# Tuning a nanobody against an Hpt domain-containing protein

The surface this nanobody comes to cover is mostly helical, with a loop from near the N-terminus at one edge, and it mixes nonpolar side chains with acidic and basic ones. It belongs to an Hpt domain-containing protein from Lentisphaerota, and the sequence shown may be just one domain of that protein.

Target sequence: MVGIFPFDRDIWGAEKEGVAMKAEIRQYIVEELELDDEETIVMLLDSYTESLNKNLELLRESLQAGNITEAVGVAHAMKGASANIGAQPFFEVCRAIELVLKSGDVATGKKLLGDLLAMHEAFLREAL

Starting nanobody: QVQLQESGGGLVQAGGSLRLSCAVSGSIFDLAIMDWYRQAPGKQRELVASLVAGFLTIYADSVKGRFTITRDNAKNTVYLQMNSLKPEDTAVYYCHALGDDPDNPDAALEYWGQGTQVTVSS

Backbone model:
Amino acid sequence: MVGIFPFDRDIWGAEKEGVAMKAEIRQYIVEELELDDEETIVMLLDSYTESLNKNLELLRESLQAGNITEAVGVAHAMKGASANIGAQPFFEVCRAIELVLKSGDVATGKKLLGDLLAMHEAFLREAL
Amino acid sequence: QVQLQESGGGLVQAGGSLRLSCAVSGSIFDLAIMDWYRQAPGKQRELVASLVAGFLTIYADSVKGRFTITRDNAKNTVYLQMNSLKPEDTAVYYCHALGDDPDNPDAALEYWGQGTQVTVSS
């Protein structure tokens, strides 16, 4: 992935409440994917949002059922989708969930899912 | 290869403060999770604080409000600021991290430091 925006993980982490993630995704789509058509940008954001909604439900259900192999797969898919659209904070948390579940730390994985759900709720409230 | 090295432990009176450092000898961005664990004599090692994805924090109930985990990317270092120290905080403190295993996608790479002693006297 060449030309990733100067999205500083450390700065983002400290300022996530004050930084609109949809705006950063838009910037990624325009600058890195070289797509500046508003209809295309909205379509990609909507598609990502729908994927995020579905996969969060699957992840929660998989963890509640003790289906760790499924949960790892869902977290992995969410990680990839987030990387492809430049949703760096979602990418990082999904990566962390995938890793703790692979290491057998289900309790931490569930805690991080709670954090991811809160991030998702905030994301949904952001303006397109 | 990633290596973790702790420093900053020592002897301190109850109510005092210490800051532990964990220097990373590889890219800190390769590590998705960085933690502090501690082990008191005769007890199992326990999680004290975790920094996930560089911004999400987890604390053991016994240290909430007193300890703070932070990361300095420019210095490739994770810190544990320990305030209002109590004798029950006496332990060896270990830095720990998880990263991706590029050679084995079904596993995570786990790294441990050698530990630093913290002793809190009354």

All structures and binding outcomes here are computational estimates, with nothing measured. Each variant is made from, and compared with, the best design so far, called the parent sequence. Residues are numbered sequentially along each chain, without an antibody numbering scheme.

## The nanobody's CDR1 and CDR3 loops

The first variant pairs F29Y in CDR1 with D100G in CDR3, and predicted affinity decreases. One replacement adds a hydroxyl to an aromatic ring, while the other removes a negative charge and loosens the backbone. Neither the starting nanobody nor this variant can be placed reliably on the target, so contacts cannot explain the difference.

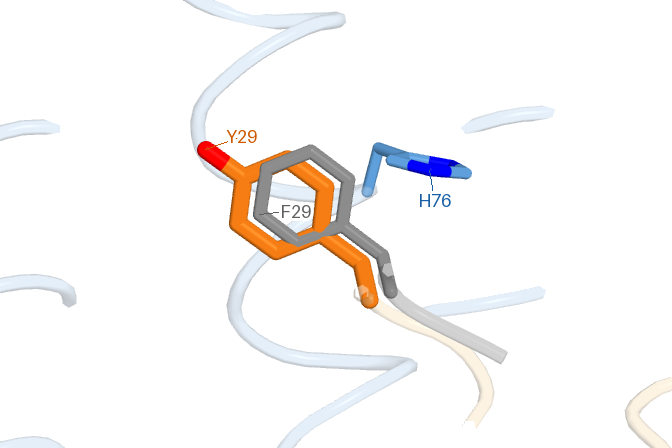
F29Y near target H76, with the old binder laid onto the new pose; the old side chain is gray, the new one orange and target residues blue. Only one of the repeated predictions is pictured each time, with dashes for its possible hydrogen bonds; the description keeps to bonds found in a majority of the models.

With D100F alone, predicted affinity also decreases. A small acidic side chain in CDR3 becomes a bulky nonpolar ring. The binding geometry remains uncertain, but the single replacement shows that aspartate is preferred to phenylalanine in this background.

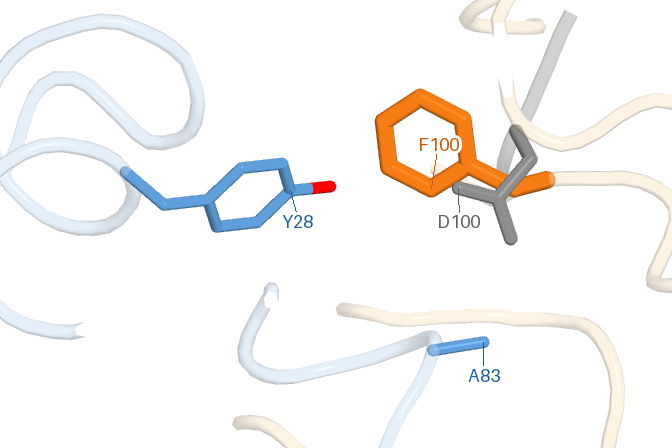
D100F near target Y28 and A83, with the old binder laid onto the new pose.

Combining F29Y with P105N decreases predicted affinity. Exchanging proline for asparagine may make CDR3 more flexible, although there is no dependable model of the complex to support that explanation.

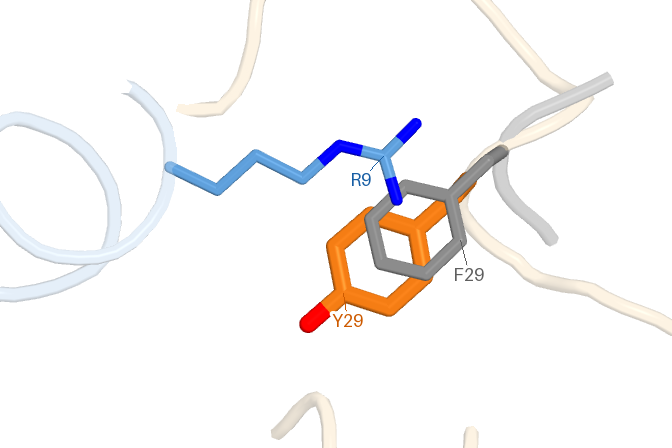
F29Y shown with target R9.

Next, F29Y is paired with L98F, and predicted affinity decreases again. The CDR3 replacement keeps a nonpolar side chain but makes it larger and flatter, and the nanobody's placement stays unresolved. Tyrosine has come with a different partner each time, so its own effect is unknown.

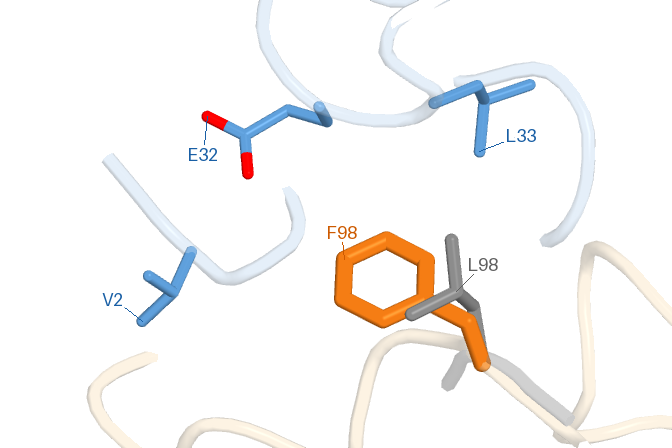
L98F near target V2, E32 and L33, with the old binder overlaid on the new pose.

The variant with I33E and G99F shows a decrease in predicted affinity. It puts a charge at a nonpolar CDR1 position and a large ring where CDR3 had no side chain. Either could be costly, but there are no trustworthy contacts to judge by. The starting nanobody remains the parent sequence.

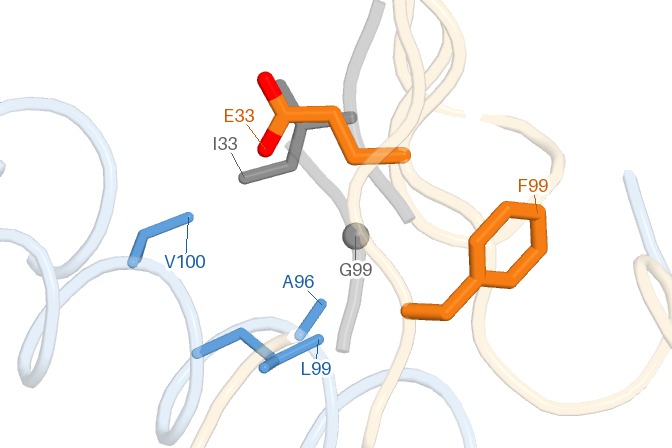
I33E and G99F shown with target A96, L99 and V100.

With L31V and D100E together, predicted affinity increases. The nanobody now has a credible position on the target. Its V31 only grazes target R95, whereas its E100 forms a salt bridge with target K79 and rests against target R95 and L99.

Glutamate keeps the charge of aspartate and reaches one methylene farther, which plausibly suits this basic patch. The glycine and phenylalanine tried earlier offer no such charge. Still, neither replacement is tested alone, so the credit belongs to the pair, and both enter the parent sequence.

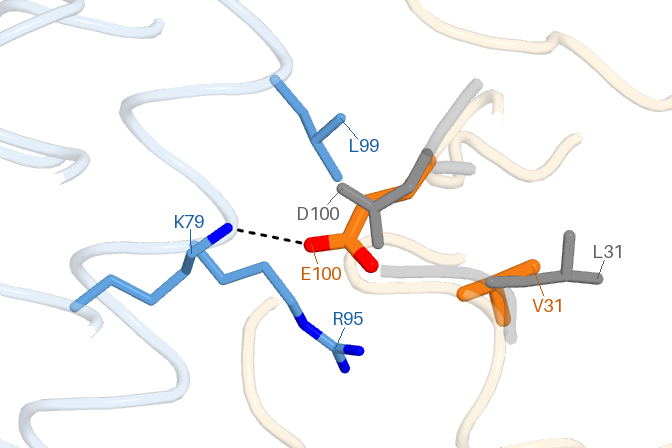
D100E and L31V shown with target K79, R95 and L99.

## CDR1 beside target R9 and R95

Introducing F29S and D106G leaves predicted affinity about the same. In the parent sequence, F29 lies against target R9 and makes a backbone hydrogen bond to target R95, while serine only brushes R95. In CDR3, the faint contact between D106 and target K102 becomes a backbone hydrogen bond from G106.

The nanobody also shifts. Its N73 meets target W12, but its A32 leaves target A96 and its P105 loses a backbone hydrogen bond to target K102. Gains and losses may roughly cancel, and the parent sequence is retained.

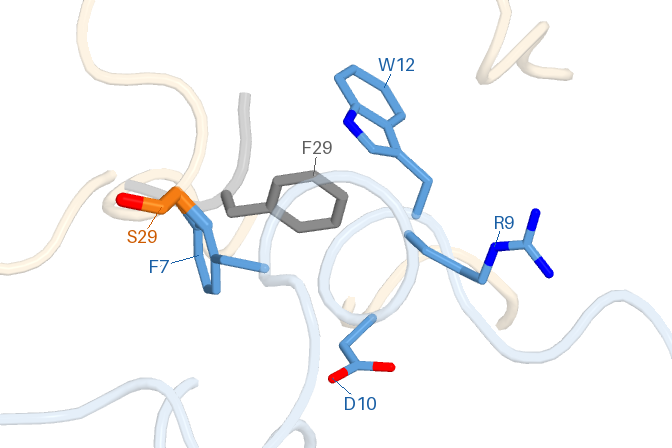
F29S shown with target F7, R9, D10 and W12.

When F29I is combined with A32W, predicted affinity decreases sharply. The parent's A32 sits against target R95 and A96, and its F29 touches target R9 and R95, but the variant has no reliable docking position. Tryptophan is probably too large for a place where alanine fits against a helix, although losing the ring at binder position 29 may contribute.

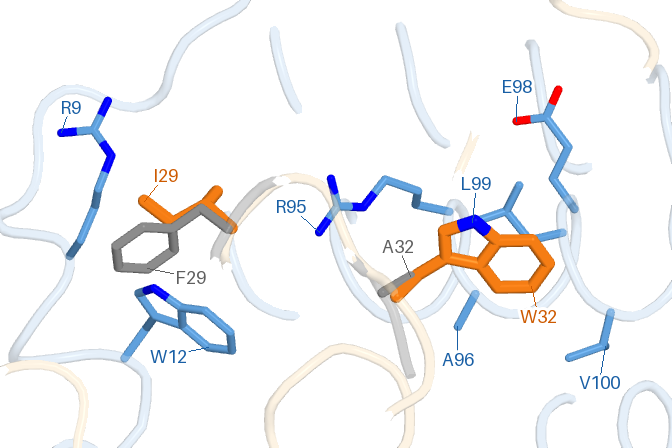
A32W and F29I, with the variant laid onto the earlier design's pose, among target R9, W12, R95, A96, E98, L99 and V100.

## CDR2, CDR3 and the target helices

The single replacement I58K, in CDR2, increases predicted affinity. Isoleucine lay against target K111, whereas lysine forms a salt bridge with target D115, about one helical turn along. A long, flexible side chain with a positive tip seems better matched to this acidic spot than a branched hydrocarbon. Here the gain can be assigned to one replacement, and K58 joins V31 and E100 in the parent sequence.

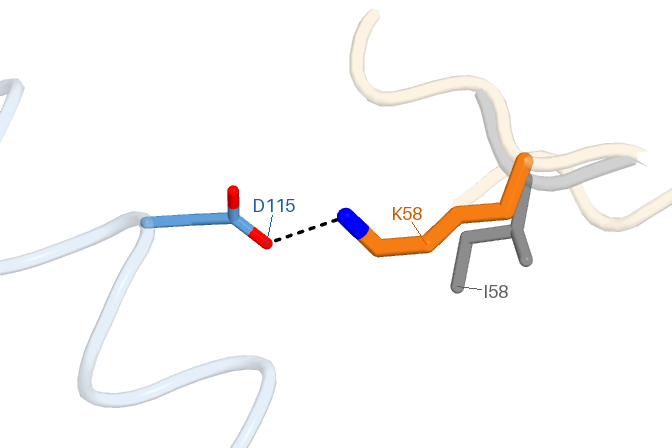
I58K beside target D115, with the old binder laid onto the new pose.

For D30E with A108M, there is a large decrease in predicted affinity. Beforehand, binder D30 has only a glancing contact with target R95, and A108 in CDR3 nestles against target L99. Afterward, the complex can no longer be modelled with confidence. Both side chains grow, and methionine may crowd target L99, but an effect of the longer acid cannot be excluded.

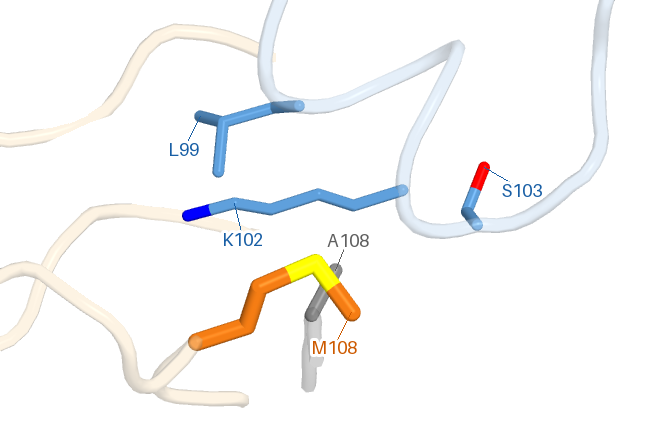
A108M shown with target L99, K102 and S103.

Pairing F29Y with D106L decreases predicted affinity. Local contacts change little: binder residue 29 keeps its backbone hydrogen bond to target R95, and residue 106 still only skims target K102.

The differences lie elsewhere, as the nanobody moves and its L56 loses contact with target V93. Binder E100, which pairs with target R95 in the current parent sequence, switches to target K79 and comes close to the negative charge of target E98. Lost packing and charge repulsion could explain the decrease, and the variant is set aside.

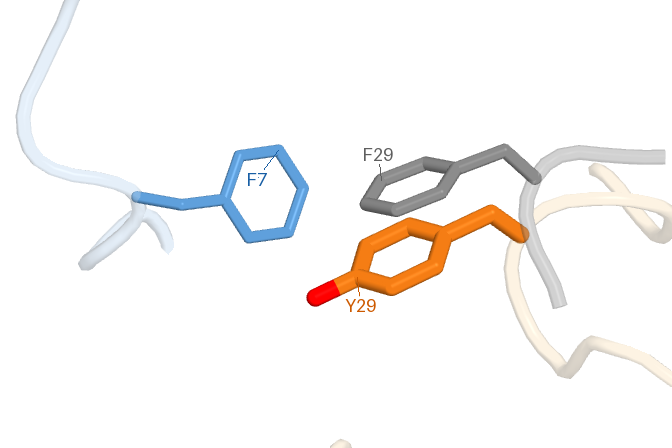
F29Y shown with target F7.

## CDR1 and CDR3 along the helix from target R95 to K102

With D30K and I33R, predicted affinity decreases steeply. The parent's D30 lightly touches target R95 and its I33 covers target A96, while the variant lacks a convincing placement. Two new positive charges near target R95 may be repelled, and arginine is a poor substitute for a compact nonpolar contact. Both charges tried at binder position 33 have accompanied a decrease, though always alongside another replacement.

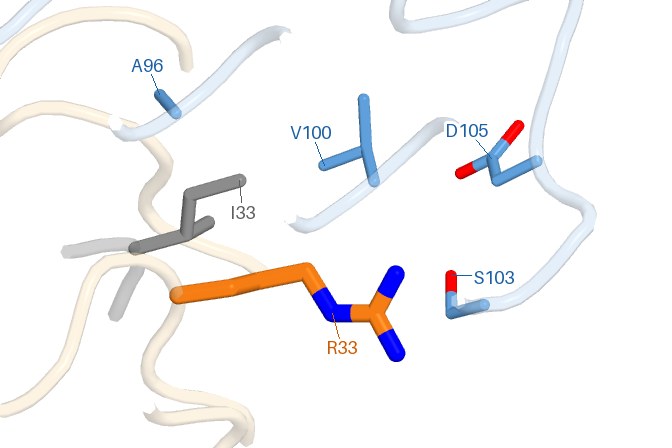
I33R shown with target A96, V100, S103 and D105.

The combination of D30S and M34V increases predicted affinity. Where aspartate made only marginal contact, binder S30 has a backbone hydrogen bond to target R95. Binder residue 34 has no consistent target contact as either methionine or valine.

Small, neutral serine may let the loop settle against the arginine, which would fit the decreases in variants carrying the longer glutamate or lysine. Valine could also help indirectly by shaping CDR1. Their contributions cannot be separated, and both pass into the parent sequence.

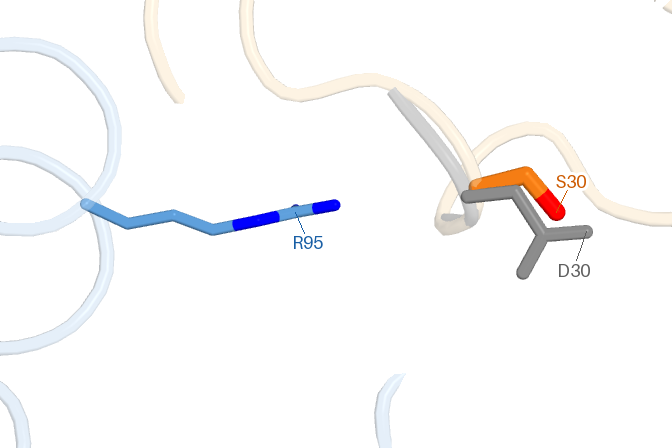
D30S beside target R95, with the old binder overlaid on the new pose.

The variant carrying I28T and D106G has decreased predicted affinity. Binder residue 28 makes no lasting target contact before or after. G106 again gains a backbone hydrogen bond to target K102 while binder P105 loses its own, so one bond simply replaces another.

As the nanobody shifts, its A53 gains contact with target V93, but its L56 leaves that valine and its A32 leaves target R95. The lost packing may outweigh the gain, and neither replacement is kept.

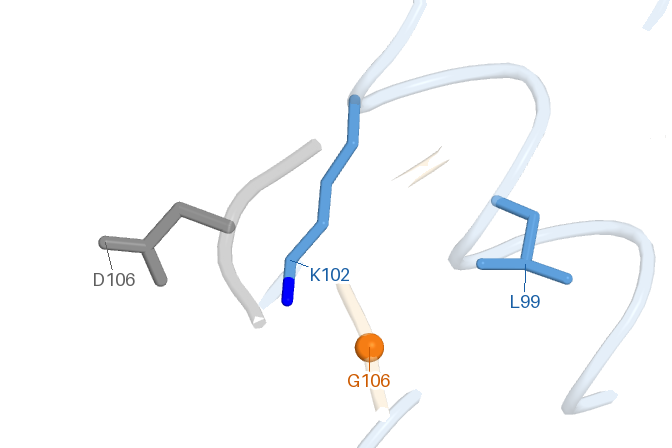
D106G near target L99 and K102, with the old binder laid onto the new pose.

F29S and D106G are then applied to the current parent sequence, and predicted affinity decreases greatly. Binder S29 retains the backbone hydrogen bond to target R95, G106 gains one to target K102, and a shift brings A53 against target V93. However, target R95 loses its hydrogen bond with binder S30 and its packing with binder A32 and E100.

The same pair was roughly neutral before I58K, D30S and M34V were present. It may cost more now because it disturbs a more developed set of contacts around target R95. An outcome in one background need not carry over to another.

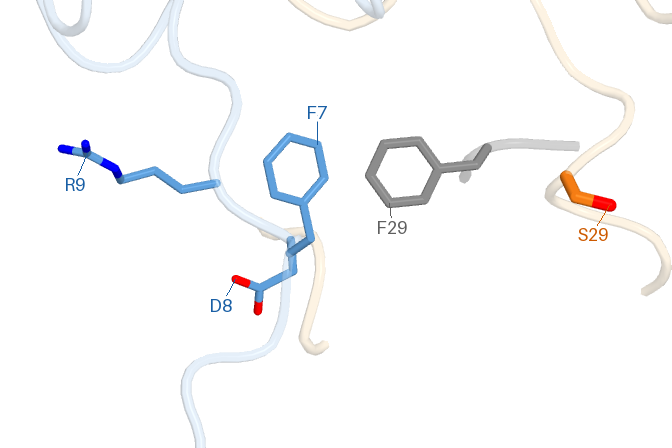
F29S shown with target F7, D8 and R9.

## The whole interface

The best design carries D30S, L31V, M34V, I58K and D100E. Its predicted affinity is far higher than that of the starting nanobody, and its interface is modelled with moderate confidence.

Final nanobody: QVQLQESGGGLVQAGGSLRLSCAVSGSIFSVAIVDWYRQAPGKQRELVASLVAGFLTKYADSVKGRFTITRDNAKNTVYLQMNSLKPEDTAVYYCHALGEDPDNPDAALEYWGQGTQVTVSS

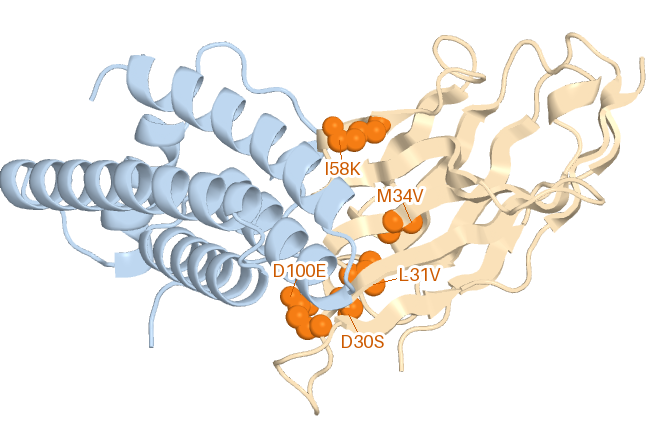
The final complex, with the target pale blue, the binder pale orange and side chains that differ from the start as orange spheres.

The predictions favor a binder that surrounds target R95. Binder F29, S30 and V31 make backbone hydrogen bonds to it, A32 rests against it, and E100 supplies a long acidic side chain for a salt bridge. A positive side chain at binder position 58 pairs with target D115, and P105 makes a backbone hydrogen bond to target K102.

Around these polar contacts, the favored design uses nonpolar side chains. In CDR1, A32 and I33 cover target A96. In CDR2, V52 meets target L112, A53 meets target E92, F55 lies across target P89, V93 and M119, and L56 touches target V93 and D115, though none of these four binder positions is varied here. In CDR3, L98 contacts target L99 and V100, and A108 also leans on target L99.

The predictions favor keeping phenylalanine at binder position 29 and small side chains at 30, 32 and 108. They argue against bulk at the two alanines, long charged side chains at 30, any charge at 33, and changes that loosen the contacts around target R95 or bring binder E100 near target E98. These cautions come from paired replacements, so they remain inferences about the individual positions.